The surface covered by the nanobody was formed mainly by the target's C-terminal helix and a nearby stretch of β-strand. The target was a LytR/AlgR family response regulator transcription factor from Bacteroidota, possibly a single domain of that protein. Nothing was measured at the bench: all structures were computed, and each effect was judged from the modelled interface.

Target sequence: MIRINLNEISYIESLSDYLKIHTSSNPVVIRETISNIEKELPDSKFIRTHRSFIVSLAALESYTNEYLEVKGKAIPISRSYKSSVLEKLEKWSVQ

Starting nanobody sequence: QVQLQESGGGLVQAGGSLRLSCAASGRTFYPLAMGWFRQAPGKEREFVAAISGIGGYTNYADSVKGRFTISRDNAKNTVYLQMNSLKPEDTAVYYCAAKTRGWEPGSFDYWGQGTQVTVSS

The predicted pose of the binder on its target:
Amino acid sequence: MIRINLNEISYIESLSDYLKIHTSSNPVVIRETISNIEKELPDSKFIRTHRSFIVSLAALESYTNEYLEVKGKAIPISRSYKSSVLEKLEKWSVQ
Amino acid sequence: QVQLQESGGGLVQAGGSLRLSCAASGRTFYPLAMGWFRQAPGKEREFVAAISGIGGYTNYADSVKGRFTISRDNAKNTVYLQMNSLKPEDTAVYYCAAKTRGWEPGSFDYWGQGTQVTVSS
């Protein structure tokens, strides 16, 4: 059983049958579906941007219409997630 | 680290207009949520307007709705506040502000030096 502090997660990547959980230290690989891990993550701290990606909002550096930037990486926003992701980020930023 | 510089303040008659500008510079610039705040003598600083990083959403204080418009030009790294139908109670130092982390409400981290707006009757 692997314990991961949610505050250490930068983004989660789905790779075939596994998830690669990128952290402030070494990445962690687990056998799990991205949909299942999404259900366990707080909505206020994490956002699903793609069938293959979940991003920590605390690690978010910037975003555009196409990408979130996290740890110098461009994490894509897929077409099906674009409306919900941008609405959340844009609305929240002006409150 | 972001540096913000306001300009466009001045003296204007009631009913008049001014346009404030805020130029952002510093590290790799990316679209940040930006806002305008103001502080009159003896009063606490108050929210005026905010615009999202891409510019799809705006928010205004009730006291300025319909008179003030916030906008941005991301190619120029500049945010504007168009102030129309100015009233003496709009007299204040106006501050530009930016959010650089935490996409939570009210978390503006960087502030400009301020520009004075004085509205005479």

Residues were numbered sequentially along each chain, not by an antibody scheme. All swaps were in the nanobody. Each mutant was built on and compared with the template, the best design up to that point.

Mutant 1 carried Y30Q in CDR1, where the tyrosine only grazed target E61 and S62. The swap was predicted to leave binding about the same, and the template was retained. Glutamine brushed the target strand from E61 to T64, and binder L32 gained a backbone hydrogen bond to target S93. In this pose, position 30 seemed too loosely engaged for the ring to matter.

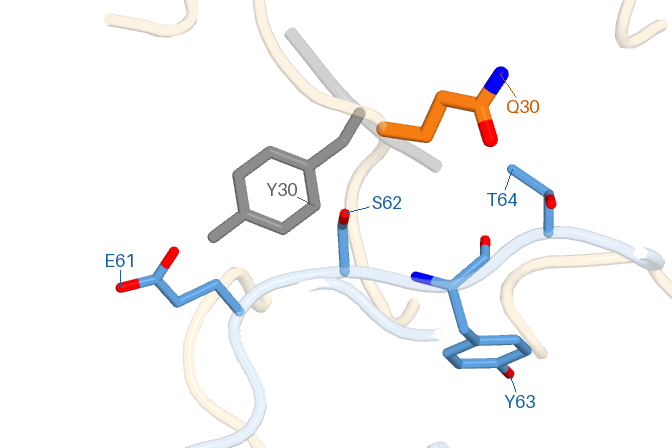
Y30Q beside target E61, S62, Y63 and T64, with the old side chain in gray, the new one in orange and target residues in blue. Dashes in these pictures mark polar contacts in a single prediction; the description keeps to bonds found in a majority of the models.

In mutant 2, I51V shortened a CDR2 residue that made only glancing contact with target V94. Predicted binding was essentially unchanged, so the swap was not kept. Valine touched V94 just as lightly, although binder I54 now packed against target L86. Position 51 probably contributed little directly.

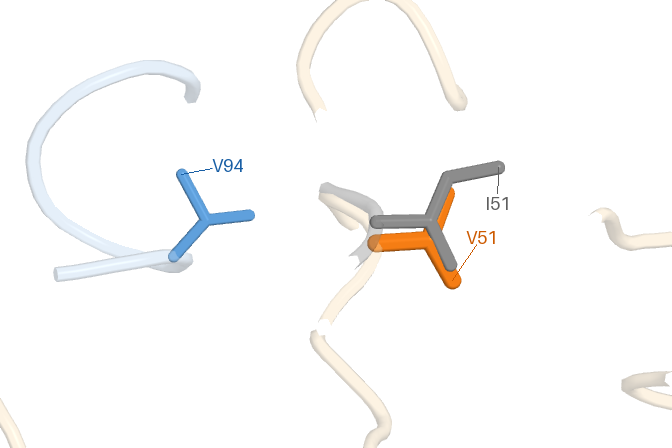
I51V near target V94.

Mutant 3 combined F29G in CDR1 with G53W and G55L in CDR2. F29 had no lasting contact with the target, while both glycines hydrogen-bonded through their backbones to E90 on the target helix. Together the swaps were predicted to strengthen binding greatly, and this mutant became the template. L55 kept its backbone bond and packed against target L86 and E90, whereas W53 only skimmed E90 and G29 stayed clear. Binder G56 lost its bond to E90, but in CDR3, R101 gained a salt bridge and G102 a backbone hydrogen bond, both with target E61. New nonpolar contact on the helix and a second attachment at the strand plausibly helped, though no single swap could be credited.

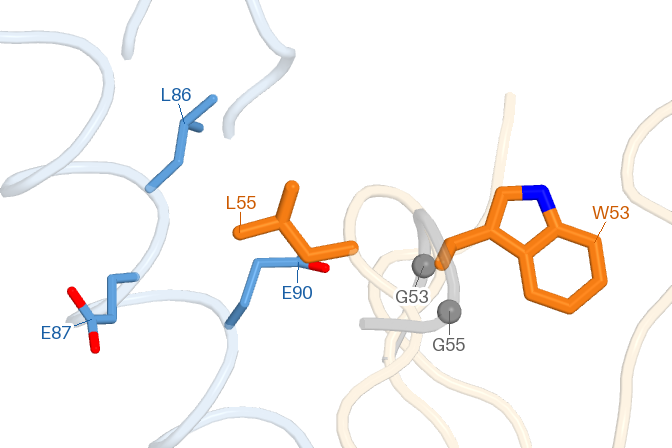
G55L and G53W near target L86, E87 and E90, with the old binder laid onto the new pose.

Mutant 4 introduced L32F, Y57L and R101K, one in each CDR. In the template, L32 rested on target Y63, Y57 lay against target E87, E90 and K91, and R101 formed salt bridges with target E61 and E69. A large weakening of binding was predicted, and the set was discarded. F32 added contacts with target S62 and S93, but the leucine at binder position 57 no longer reached E87. K101 made no stable contact, and the bond from binder G102 to target E61 disappeared. Lysine kept the charge but lacked arginine's broad guanidinium group, which may have been needed to engage both glutamates.

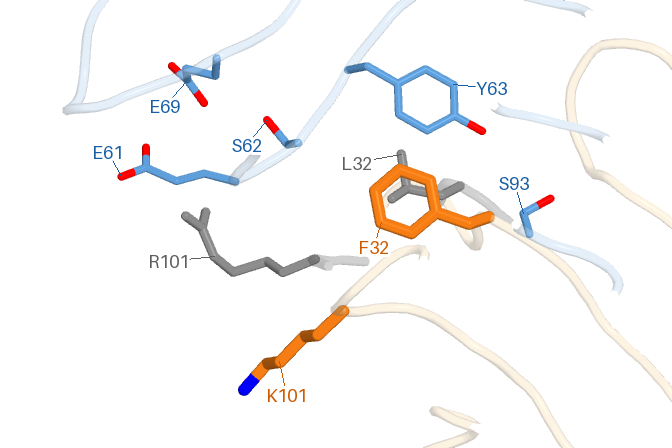
L32F and R101K with target E61, S62, Y63, E69 and S93.

A33L, I54H and G106N made up mutant 5. A33 in CDR1 packed against target S93, and G106 in CDR3 shared a backbone hydrogen bond with target Q95. I54 in CDR2 sat against target Y63, T64, N65 and E90, with a backbone bond to the last. This combination was predicted to weaken binding sharply and was dropped. L33 reached target S93 and V94, and N106 bonded to the backbones of S93 and Q95. H54, however, kept only its backbone bond, while binder L55 left target L86 and binder K99 lost its bond to the S93 backbone. A polar ring may have been a poor substitute for isoleucine between strand and helix, although the other swaps could also have disturbed the fit.

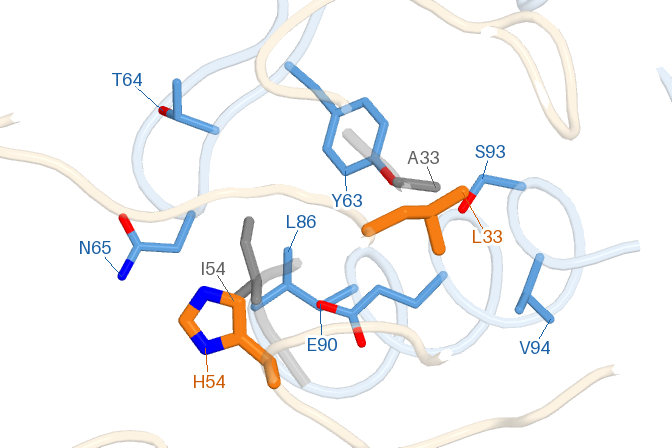
I54H and A33L with target Y63, T64, N65, L86, E90, S93 and V94.

Mutant 6 had the single swap S52Y, at a CDR2 serine that hydrogen-bonded to target E90 and packed against it. Binding was predicted to weaken severely, and the serine stayed. The mutant could not be placed reliably on the target, suggesting that a large ring did not fit so close to the helix.

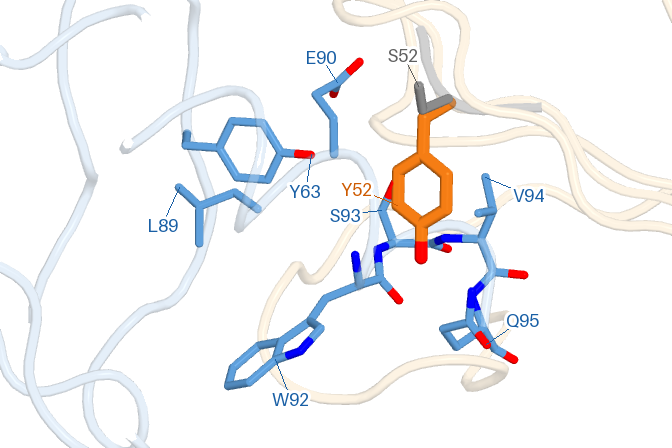
S52Y laid onto the template's pose, with target Y63 and L89 through Q95.

In mutant 7, S52H replaced the same partner of target E90. The swap was predicted to weaken binding greatly and was rejected. Again no dependable pose emerged. Histidine can donate a hydrogen bond, so its size or geometry was the more likely obstacle.

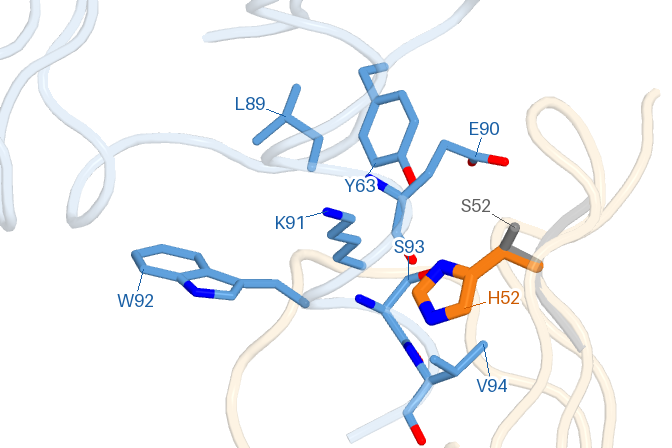
S52H laid onto the template's pose, with target Y63 and L89 through V94.

Mutant 8 brought together L32T, L55I and Y57E. The original residues packed against target Y63 (L32), L86 and E90 (L55), and E87, E90 and K91 (Y57). These swaps were predicted to weaken binding considerably, and the template stood. T32 still met Y63, but I55 traded L86 for E87, and E57 contacted only E90 and K91. Binder G106 also lost its bond to target Q95. Likely costs were the lost contact with L86 and a new negative charge beside the helix glutamates.

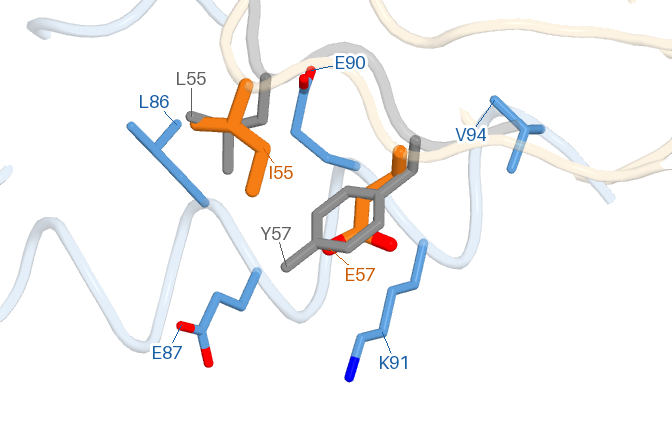
Y57E and L55I with target L86, E87, E90, K91 and V94.

Mutant 9, S52T, added a methyl group to the serine that bonded to target E90. This was predicted to strengthen binding, and the mutant became the template. Threonine preserved the hydrogen bond and also packed against target V94. Binder Y57 gained contact with V94 too, and binder N59 bonded to the target Q95 backbone, while A33, A50 and I54 in the binder each lost a packing contact. Unlike the rings tried here, threonine apparently filled a small space while keeping the hydroxyl in place.

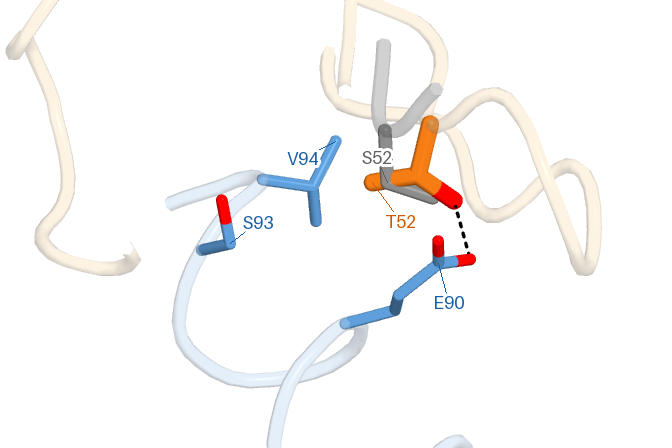
S52T with target E90, S93 and V94.

In mutant 10, K99T removed a CDR3 lysine that hydrogen-bonded to target S93, including its backbone. Predicted binding weakened drastically, so the lysine was retained. No trustworthy pose was found. Threonine was probably too short to reach the end of the helix, where exposed backbone carbonyls suit a positively charged donor.

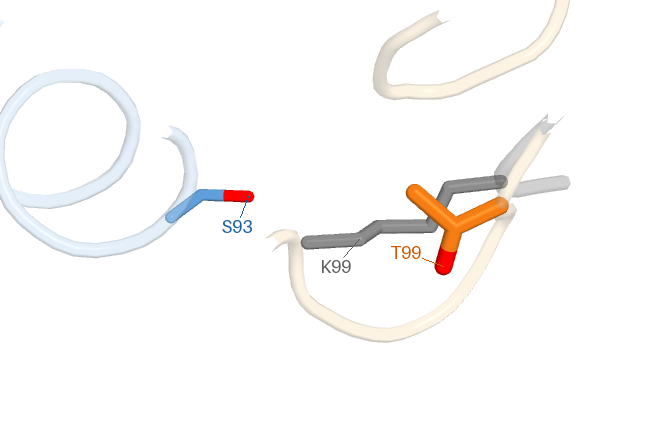
K99T laid onto the template's pose, with target S93.

Mutant 11 carried T52D, L55W and G106A. T52 bonded to target E90 and packed against V94, L55 covered target L86, E87 and E90, and G106 lightly touched target S93. The trio was predicted to weaken binding greatly and was set aside. The complex had no well-defined arrangement. Aspartate would have put a negative charge next to E90, and tryptophan may have crowded the helix, but their effects could not be separated.

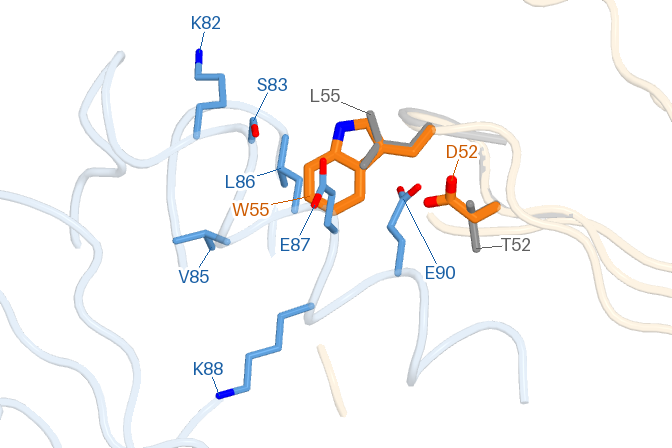
L55W and T52D laid onto the template's pose, with target K82, S83, V85, L86, E87, K88 and E90.

Mutant 12 was W103Y. This CDR3 tryptophan occupied a hydrophobic patch formed by target L57, L60, Y63, L89 and W92, and hydrogen-bonded to the L60 backbone and to S93. The swap was predicted to weaken binding and was not adopted. Tyrosine contacted the same five residues but lost the bond to L60, and binder Y57 and N59 each gave up a contact. In this pose the indole, with its NH donor and larger surface, seemed the better fit.

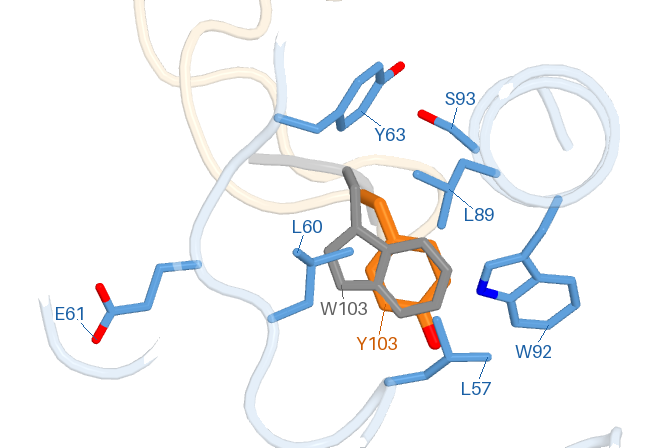
W103Y with target L57, L60, E61, Y63, L89, W92 and S93.

Mutant 13 combined L55W, Y57L and G102S. Between them, binder L55 and Y57 covered target L86, E87, E90, K91 and V94, while the G102 backbone bonded to target E61 and S62. Binding was predicted to weaken markedly, and the template was unchanged. No reliable pose remained to explain the result. L55W and Y57L had each appeared in another much weaker mutant, which cast suspicion on them without isolating either.

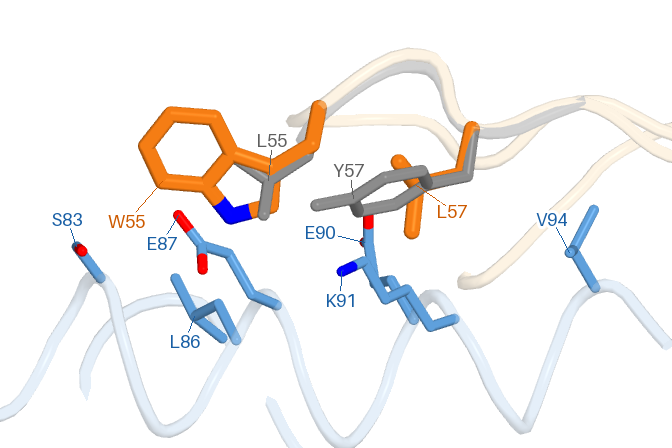
L55W and Y57L laid onto the template's pose, with target S83, L86, E87, E90, K91 and V94.

Mutant 14 placed three tyrosines in CDR3: G102Y, W103Y and F108Y. G102 had bonded to target E61 and S62, W103 had filled the hydrophobic patch, and F108 had made no persistent contact. The set was predicted to strengthen binding and gave the new template. The pose shifted, so that Y102 packed against target L57, L89 and W92, while Y103 merely brushed W92 and Y108 grazed target S93 and Q95. Binder Y30 now packed against target Y63 and T64 and formed a backbone hydrogen bond with Y63. Because W103Y alone had been unfavorable, the gain presumably depended on one or both accompanying swaps, with Y102 taking over part of the tryptophan's role.

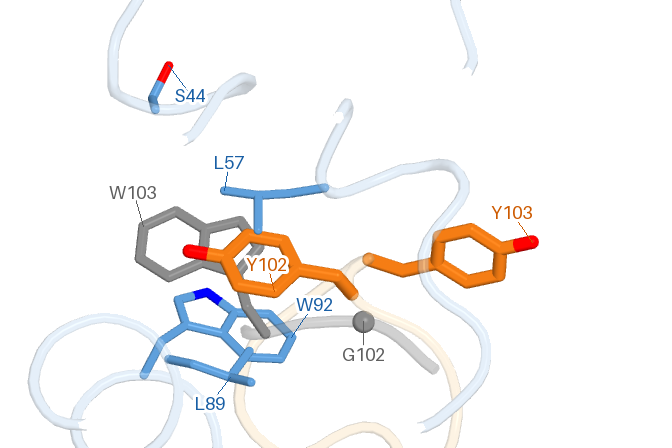
W103Y and G102Y near target S44, L57, L89 and W92, with the old binder laid onto the new pose.

Mutant 15 carried K99R, T100V and Y102G in CDR3. K99 packed against target W92 and S93 and bonded to the backbones of S93 and Q95. T100 lightly touched target L60 and E61, and Y102 lay on the hydrophobic patch. The swaps were predicted to weaken binding substantially, and none was kept. R99 retained the bond to S93 but not to Q95, V100 remained peripheral, and G102 only skimmed the patch. Leaving that surface without an aromatic ring packed on it was a likely cause, though the arginine may have contributed.

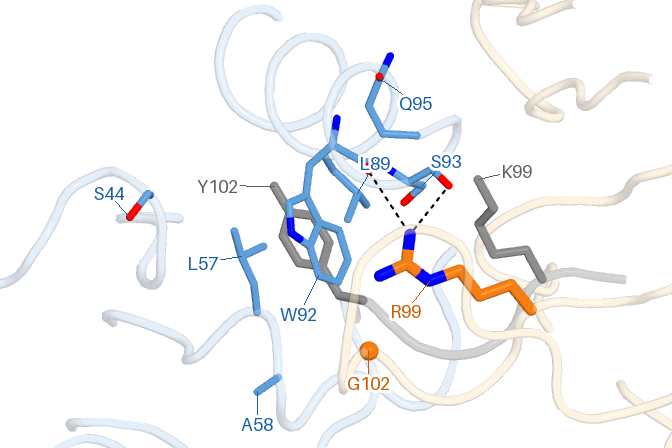
Y102G and K99R with target S44, L57, A58, L89, W92, S93 and Q95.

In mutant 16, R27N and L32I in CDR1 accompanied T52L in CDR2. R27 bonded to the target E61 backbone, L32 packed against target L60, Y63 and L89, and T52 bonded to target E90 while touching S93 and V94. A steep weakening of binding was predicted, and the template was kept. The pose became uncertain. Leucine at position 52 was larger and offered no hydroxyl to E90, consistent with the earlier swaps there, but the CDR1 changes could also have mattered.

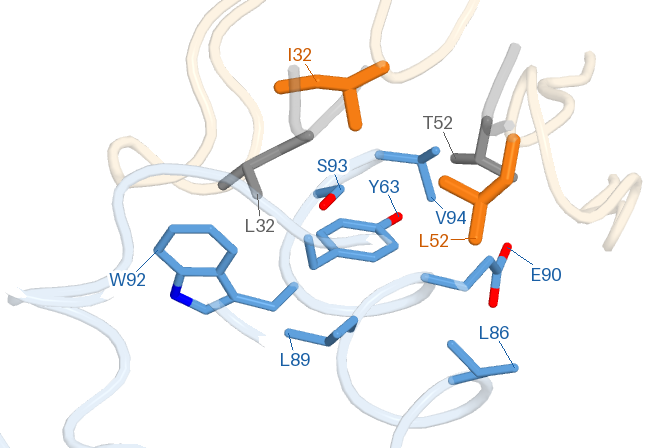
L32I and T52L with target Y63, L86, L89, E90, W92, S93 and V94.

Mutant 17 contained R27E, L32Y and Y108L. These replaced the arginine bonded to target E61, the leucine nestled against target L60, Y63 and L89, and a CDR3 tyrosine at the fringe of target S93 and Q95. The mutant was predicted to weaken binding greatly and was not taken forward. It could not be positioned with confidence. Glutamate may have been repelled by E61, and tyrosine may have been too bulky at position 32.

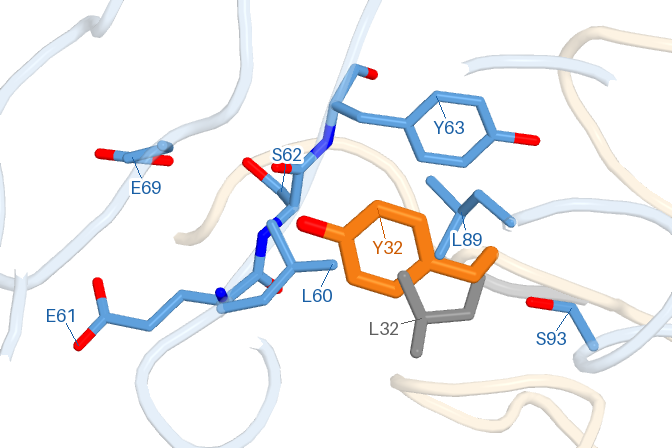
L32Y laid onto the template's pose, with target L60, E61, S62, Y63, E69, L89 and S93.

The best design overall was mutant 14, which carried F29G, S52T, G53W, G55L, G102Y, W103Y and F108Y. Its interface was modelled with confidence, and it was predicted to bind far more strongly than the starting nanobody.

Final nanobody sequence: QVQLQESGGGLVQAGGSLRLSCAASGRTGYPLAMGWFRQAPGKEREFVAAITWILGYTNYADSVKGRFTISRDNAKNTVYLQMNSLKPEDTAVYYCAAKTRYYEPGSYDYWGQGTQVTVSS

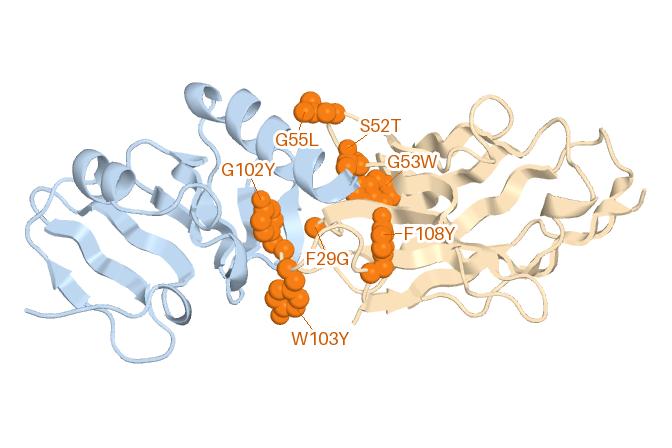
The final complex, with the target in pale blue, the binder in pale orange and the side chains that differ from the start as orange spheres.

On the target helix, the predictions favored surrounding E90 with hydrogen-bond donors: a small hydroxyl side chain at binder position 52, preferably threonine, and the backbone of positions 53 to 55. The best design also had aliphatic I54 and L55 against target L86, and aromatic Y57 across target E90, K91 and V94. At the end of the helix, the long, positively charged binder K99 reached the backbones of target S93 and Q95.

The hydrophobic patch around target L57, L89 and W92 appeared to need an aromatic ring from CDR3, either W103 or, in the shifted pose, Y102. Binder Y30, L32, W53 and I54 enclosed target Y63, and an arginine, first R101 and later R27, engaged target E61.

The predictions argued most directly against rings at position 52 and a short side chain at position 99. With less certainty, because those swaps came in groups, they disfavored acidic residues near target E61 or E90, tryptophan at position 55, replacing L32, I54 or Y57, and leaving the hydrophobic patch uncovered.